# Antibody variants against a nuclear transport factor 2 family protein

The target was a nuclear transport factor 2 family protein from Actinomycetes. Its modelled binding site spanned helices, strands and loops, with a hydrophobic, largely aromatic patch bordered by charged side chains.

Target sequence: MSYADLIHRFIDAINDTDAVRRRATIEEILTPDCTYTDPEIAVEGHDALDRAFAALQQRIPPGFRFGLTAPVDAHHHQARFFWRFGDPEAGTPAATGSDVAVFADGRIRHLYAFFDAANS

Starting antibody Fv: VH: QITLKESGPTLVKPTQTLTLTCTFSGFSINRPFVELSWIRQPPGKALEWLASIFLGIYKDYNPSLKSRLTVTKDTSKNQVVLTMTNMDPVDTATYYCARYVVLAIPYWGQGTLVTVSS VL: DIQMTQSPSSLSTSVGDRVTITCRASQDINKALAWYQQKPGKAPKLLIYDATSLQSGVASRFSGSGSGTDFTFTISSLQPEDVATYFCQQTYTKYLTFGQGTKLEIK

Folding the sequences together gives this model.
């Protein structure tokens, strides 16, 4: 599975409302000692990450999803990717941002997320 | 420092409409993935969630009170407004605004006591 | 609707004592539970989130445990400033619900 494939699977997991399928994807694509950090939370391990995704899913509007906005930019053992969050049919996303992923043992080990500033 | 402050009337007559304003300092209410909530506490009783606004546009209301509640935001003033119609003495409570962050509510306003009586 | 039931409703004990408060959810909420302290006339203060995680700036004498439906909040050695009402909150659903609270006093 390529690094780009792992990132696409990660986006699928954060969008997935099926708890069993989401947990299985997390365990397949992320290392047991994985970390995820964004401006609001920092979590470690599969359990905490899955709970954070589940909590987010309870709060987001129906039909809102994350989507990649450009090809994944990967080299060596890291990748950078850009995303939008919102209604897939809307012209303007509710949020945008970017992540850096670090890979180990054919899986994602670390994710660092940044949210873009909102327009005034 | 992030702060929230409730403002509005402290005494309301039965049947009147209550309007409360929450003013936010130290962050913009338009930041992504931030949920802003109204919660009340009748004297000596448990906290009761009233309404939330997410992303400035998605709103949820306590189903038992939904017909009486409206939450809106005023981005230019960095404020969220709660309107509750047809007030009754049982609605006497301290009203809080709060910022929910994924797993808990780390930021609360100081609260404002609203008394409903003739 | 997820109901949260706390026990006891009130507790009076001595400085230095261990305090234990329980919270039960009407259904499995995994670890989606928070604990708050509320002093008279003040807003709630977050102490514990995700059942066991200590909020930044909160004293280490406070702790939480449990998962599923049964949760415990502990003060390892009661201090005079801990006189307050304590309550739990489920965060499993967007329809937030709270425990009725436990009033803690010092003898």

Every structure here was computed rather than measured, as was every gain, loss or lack of change in binding. Binder residues carry H: or L: for the heavy or light chain, and target residues have no prefix. Numbering runs sequentially along each chain and follows no antibody scheme.

In the starting model, H:P32 and H:F33 of CDR-H1 lay against the patch formed by L56, F66, W83, F85, A95 and F115. Around it, H:R31 and H:R99 made salt bridges with E40, H:E35 with R59, and L:D50 with R51. Each candidate was built on the working design, meaning the best so far, and compared with it.

## H:F54L and H:Y100K

H:F54 in CDR-H2 rested against R59 and I60, while H:Y100 in CDR-H3 both leaned on R59 and hydrogen-bonded to it. In the prediction, swapping the two seemed not to matter for binding, and neither swap was kept.

The leucine held on to R59, and H:Y58 picked up I60. The lysine put a positive charge beside R59, so the contacts do not explain why the pair cost nothing.

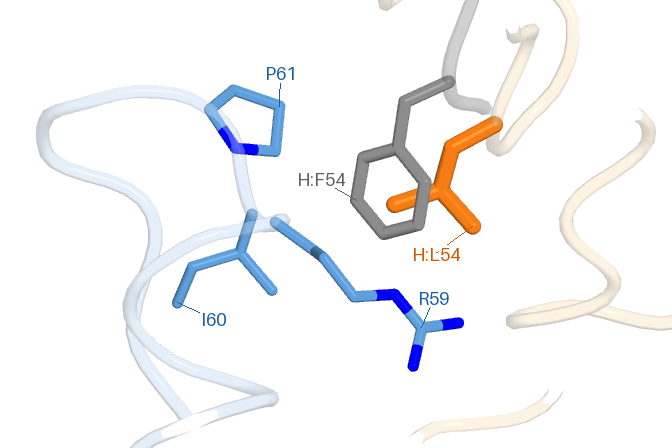
H:F54L beside target R59, I60 and P61, with the old side chain in gray, the new one in orange and the target residues in blue. Dashes in these pictures mark polar contacts in a single prediction; the description keeps to bonds found in a majority of the models.

## H:R31L and L:N30S

H:R31 in CDR-H1 was paired with E40, and L:N30 in CDR-L1 only grazed R51. The candidate carrying both swaps matched the working design in predicted binding and was set aside.

The leucine gave up the salt bridge for a faint contact with A117, and the serine stayed at the fringe of R51. Perhaps H:R99 was partner enough for E40.

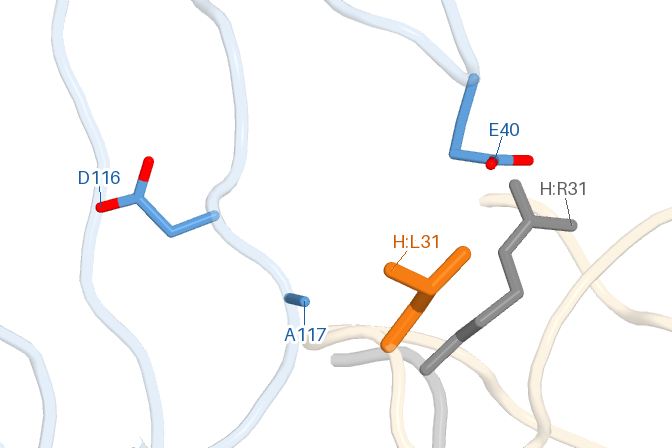
H:R31L with target E40, D116 and A117.

## H:F54L and L:K31E

The H:F54 swap beside R59 and I60 was next combined with a charge reversal at L:K31, a CDR-L1 lysine lying against the similarly charged R51. The modelled hold on the target was neither tighter nor looser, and the working design stood.

The leucine had no lasting contact, and the glutamate hardly reached R51. Any relief from repulsion may have been offset by lost packing.

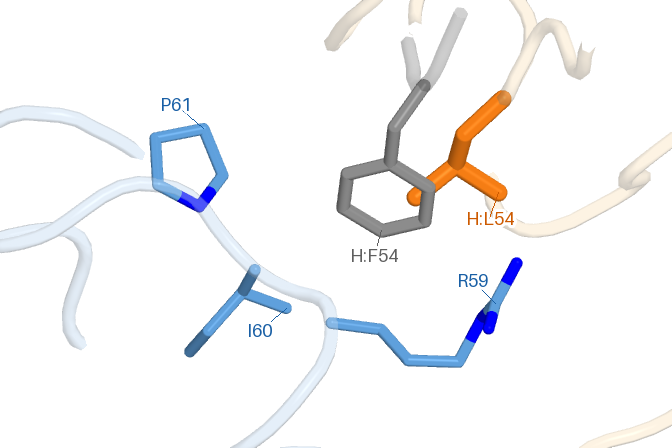
H:F54L near target R59, I60 and P61.

## H:F33M and H:Y58D

H:F33 contacted L56, F66, W83, F85, A95 and F115, and H:Y58 in CDR-H2 lay on P61. The computed verdict on this pair was detrimental, and it was dropped.

Methionine kept much of the patch but lost W83 and A95, while aspartate found no stable partner. A flexible chain probably fills this aromatic surface less well than a ring, although either swap could have caused the decline.

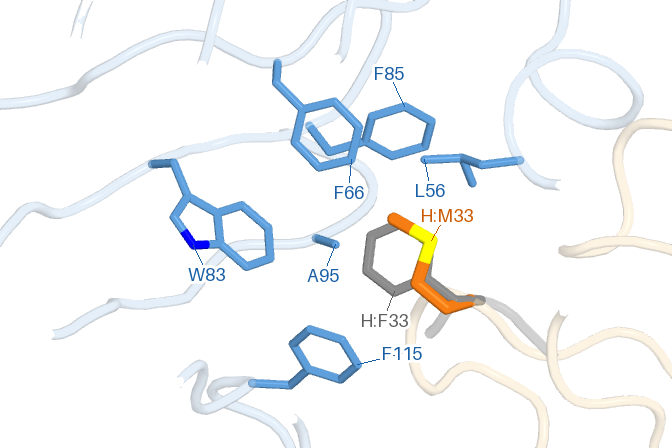
H:F33M among target L56, F66, W83, F85, A95 and F115.

## H:F54L and L:K31S

This candidate again replaced the ring against R59 and I60, and shortened the lysine beside R51 to serine. In silico it looked like a wash, so it was not carried forward.

Both new side chains merely brushed the old partners, which suggests that neither original contact contributed much on balance.

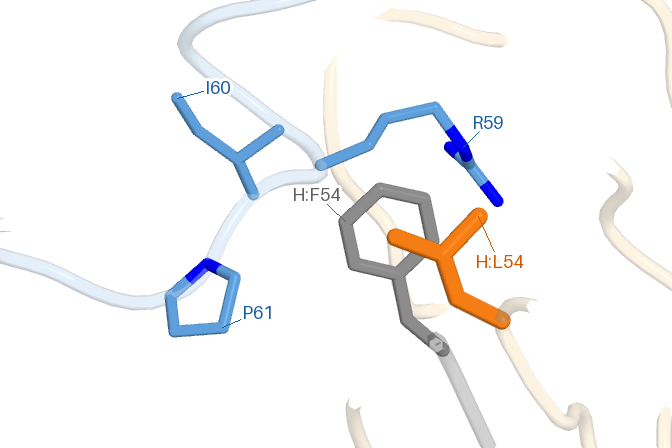
H:F54L alongside target R59, I60 and P61.

## H:V102I and L:K31R

H:V102 in CDR-H3 touched I41, and L:K31 sat against R51. These conservative swaps appeared to make no difference to predicted binding and were left out.

Isoleucine reached A52 as well as I41. Arginine kept the unfavorable charge near R51 without the packing, so a small gain and a small loss may have cancelled.

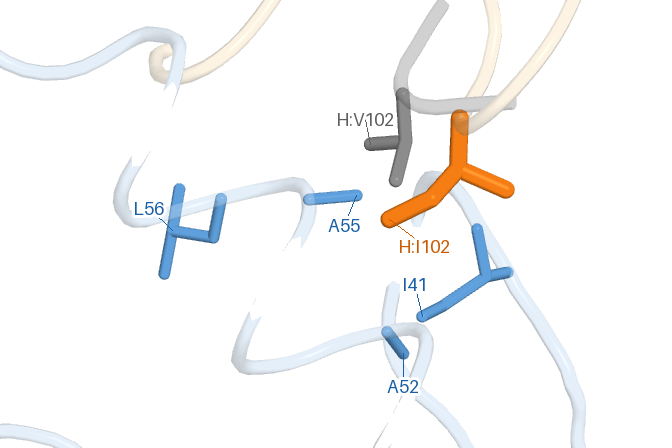
H:V102I with target I41, A52, A55 and L56.

## H:Y100W

H:Y100 offered R59 both a ring and a hydrogen bond. With tryptophan there, the binder was predicted to perform on a par with the working design, which remained unchanged.

The larger ring still lay against R59 but made no hydrogen bond, implying that the tyrosine's bond was worth little.

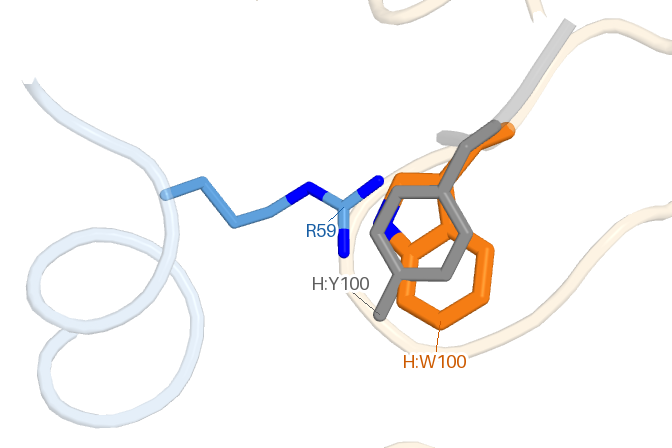
H:Y100W next to target R59.

## L:N30E and L:K31W

Both CDR-L1 residues faced R51, L:N30 marginally and L:K31 more closely. Replacing them left the computed grip about where it was, and neither swap was retained.

Tryptophan took over the packing against R51, but glutamate made no persistent contact. An opposite charge in the neighborhood was apparently not enough to form a salt bridge.

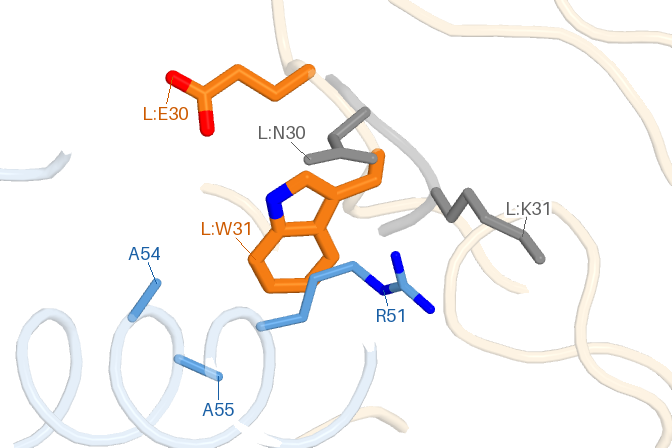
L:K31W and L:N30E with target R51, A54 and A55.

## H:L55H and H:Y58S

In CDR-H2, H:L55 skimmed P61, F64, F85 and A94, while H:Y58 rested on P61. The prediction judged this pair beneficial, and the candidate became the working design.

Histidine settled against A94 and hydrogen-bonded to its backbone, and serine bonded to the backbone of R59. Further away, H:L103 met R51, L:N30 gained a hydrogen bond to R51, and L:Y92 made a backbone hydrogen bond with Q58. Trading nonpolar contacts for directional bonds may have seated the whole Fv better, though this candidate alone could not divide the credit.

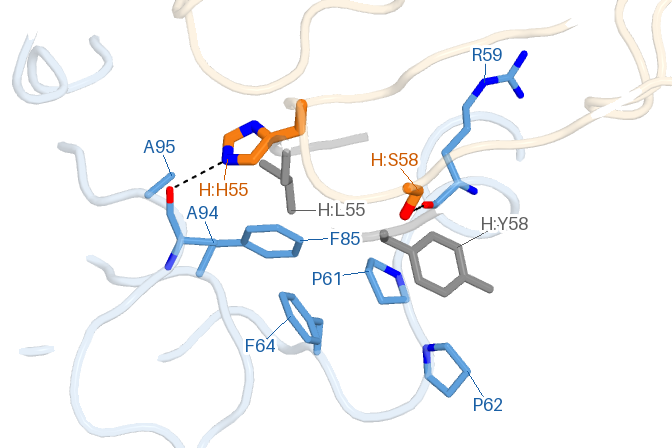
H:Y58S and H:L55H with target R59, P61, F64, F85 and A94.

## H:S58Q and L:K94H

H:S58 was now bonded to the R59 backbone, and L:K94 in CDR-L3 had a backbone hydrogen bond with Q58. Modelled together, these swaps looked like a downgrade and were discarded.

Histidine kept a bond to the Q58 backbone and leaned on R59. Glutamine, however, only grazed R59 and P61, and the bond from L:N30 to R51 disappeared. Losing the serine's hydrogen bond was the likelier cause, but the histidine could not be cleared.

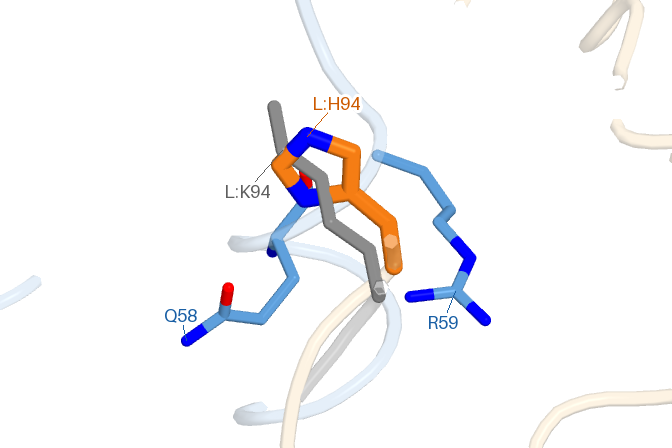
L:K94H beside target Q58 and R59.

## H:S58L

Here the serine bonded to the R59 backbone was replaced on its own. The swap seemed to hurt predicted binding, so serine stayed.

Leucine lay on P61, as tyrosine had, and both H:L103 and L:N30 lost their contacts with R51. This isolated the position: a short polar side chain reaching the backbone appeared more useful than a greasy one on P61, possibly because it also influenced how the other loops sat.

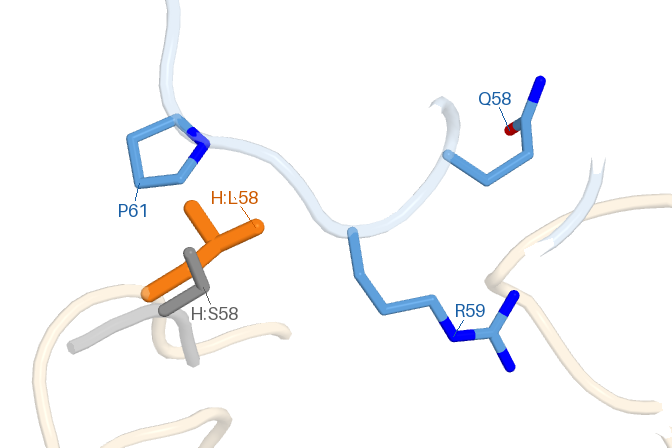
H:S58L with target Q58, R59 and P61.

## L:N30D and L:Y92L

L:N30 hydrogen-bonded to R51, and L:Y92 in CDR-L3 had its backbone bond with Q58. This candidate ran level with the working design in computed binding and was not adopted.

Aspartate formed a salt bridge with R51. Leucine touched A54 and A55 and made its backbone bond with R59 instead, while L:K94 lost its bond with Q58. The gains may simply have balanced the losses, and exposed salt bridges often add little.

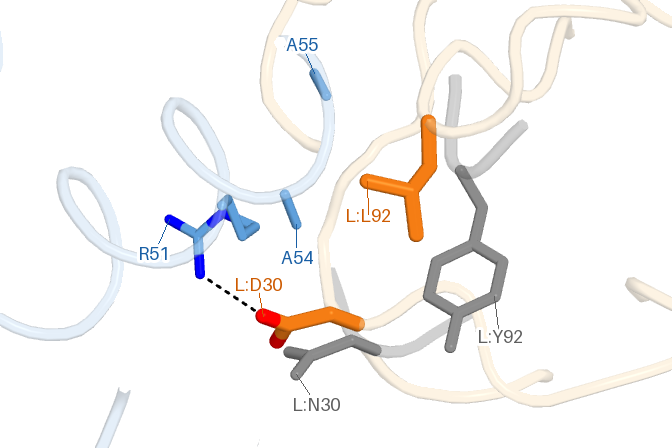
L:Y92L and L:N30D with target R51, A54 and A55.

## H:V102I and L:S53T

In this working design H:V102 already reached both I41 and A52, whereas L:S53 in CDR-L2 had no regular contact with the target. The expected hold was neither firmer nor weaker, and both swaps were passed over.

Isoleucine touched the same residues and threonine stayed clear of the target, so the added carbons apparently found nothing new to do.

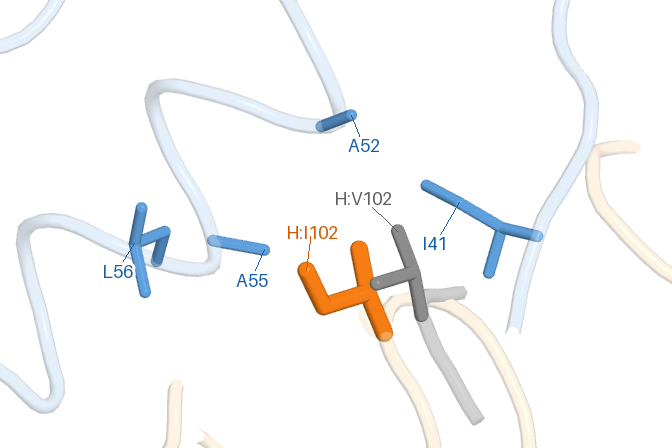
H:V102I near target I41, A52, A55 and L56.

## L:Y92N

L:Y92 engaged Q58 through a backbone hydrogen bond. The swap to asparagine was computed to be inconsequential, and tyrosine was kept.

The bond survived, as one might expect of a main-chain interaction. Along with the earlier leucine, this suggested a position tolerant of quite different side chains.

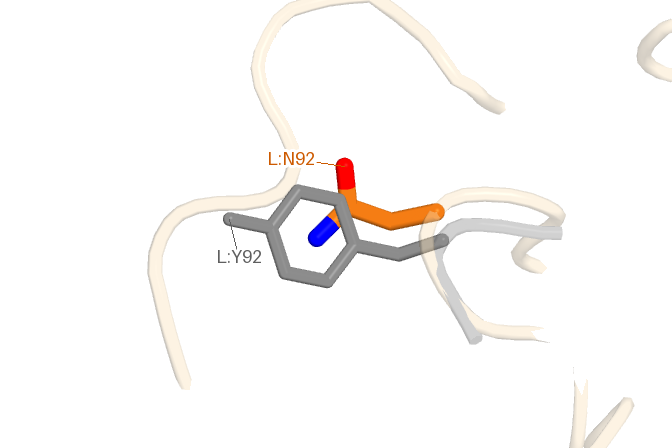
L:Y92N, with no target residue near enough to be drawn.

## H:N30L and H:V101N

H:N30 in CDR-H1 made only glancing contact with A118 and N119, and H:V101 in CDR-H3 lay against E40. In silico the pair looked like an upgrade, and both swaps entered the working design.

Leucine packed against A118, and asparagine against I41. H:L103 moved from R51 to I41, while H:F33 lost A95. Leucine plausibly suited the alanine's methyl group, and CDR-H3 may have fitted better around I41, but neither swap was tested alone.

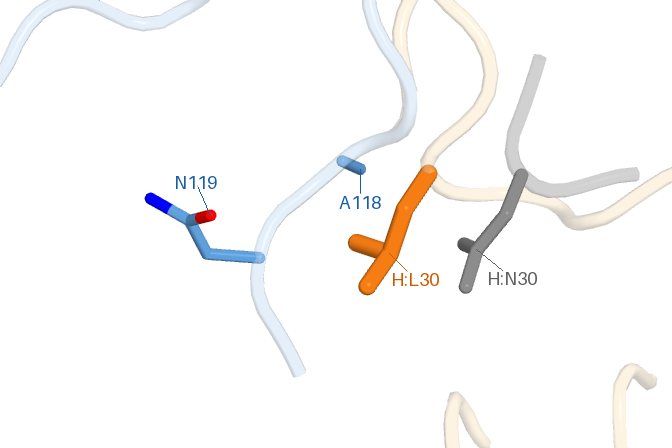
H:N30L beside target A118 and N119.

## H:Y100G

H:Y100 still lay against R59 and hydrogen-bonded to it, and this swap removed the side chain altogether. In the prediction it seemed to help binding, and it was carried forward.

Glycine itself made no sustained contact, but H:F33 regained L56 and A95, and H:V34 came against E40. Less bulk or a freer CDR-H3 backbone may have let CDR-H1 settle closer. That would fit the neutral candidates with lysine and tryptophan, both of which left a large side chain here.

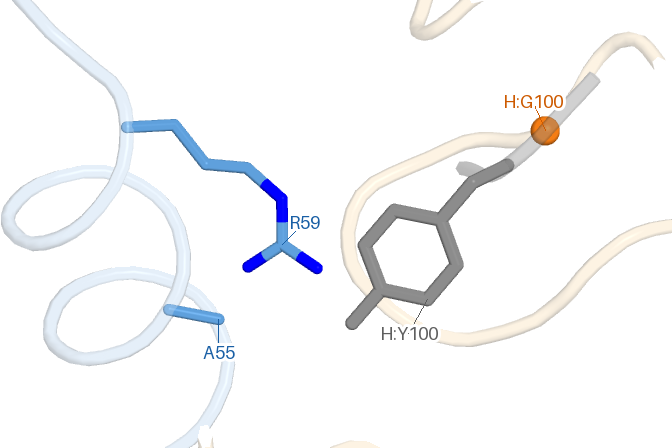
H:Y100G with target A55 and R59.

## The design with H:N30L, H:L55H, H:Y58S, H:Y100G and H:V101N

The best design carried these five heavy-chain swaps and the original light chain. It was predicted to bind far better than the start, and its interface was modelled with confidence.

Final sequence: VH: QITLKESGPTLVKPTQTLTLTCTFSGFSILRPFVELSWIRQPPGKALEWLASIFHGISKDYNPSLKSRLTVTKDTSKNQVVLTMTNMDPVDTATYYCARGNVLAIPYWGQGTLVTVSS VL: DIQMTQSPSSLSTSVGDRVTITCRASQDINKALAWYQQKPGKAPKLLIYDATSLQSGVASRFSGSGSGTDFTFTISSLQPEDVATYFCQQTYTKYLTFGQGTKLEIK

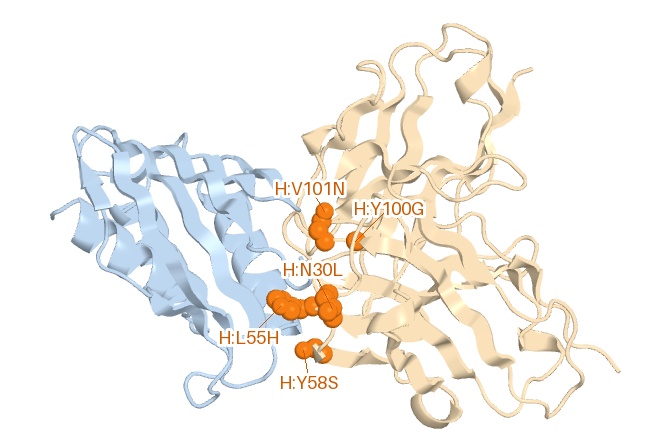
The whole final complex, with the target in pale blue, the binder in pale orange and the side chains that differ from the start as orange spheres.

## What this target wants from a binder

The predictions favored an aromatic ring at H:F33, supported by H:P32, on the target's hydrophobic patch. Beside it, they favored polar CDR-H2 side chains that bond to the target's backbone: H:H55 to A94 and, on more direct evidence, the short H:S58 to R59. In CDR-H3 they preferred glycine at H:100, with H:N101 bonded to the E40 backbone and the aliphatic H:V102 and H:L103 around I41. The nonpolar H:L30 was favored only as a pair with H:N101.

Complementary charges lined the rim of the final model, with H:R31 and H:R99 at E40, H:E35 at R59 and L:D50 at R51. Of these only H:R31 was varied, and it appeared dispensable. Candidates altering H:F54, H:V102, L:N30, L:K31 or L:Y92 made little predicted difference, even when they improved the charge match with R51.

The predictions argued against a longer or hydrophobic side chain at H:58, against bulk at H:100 and, less certainly, against giving up the ring at H:33.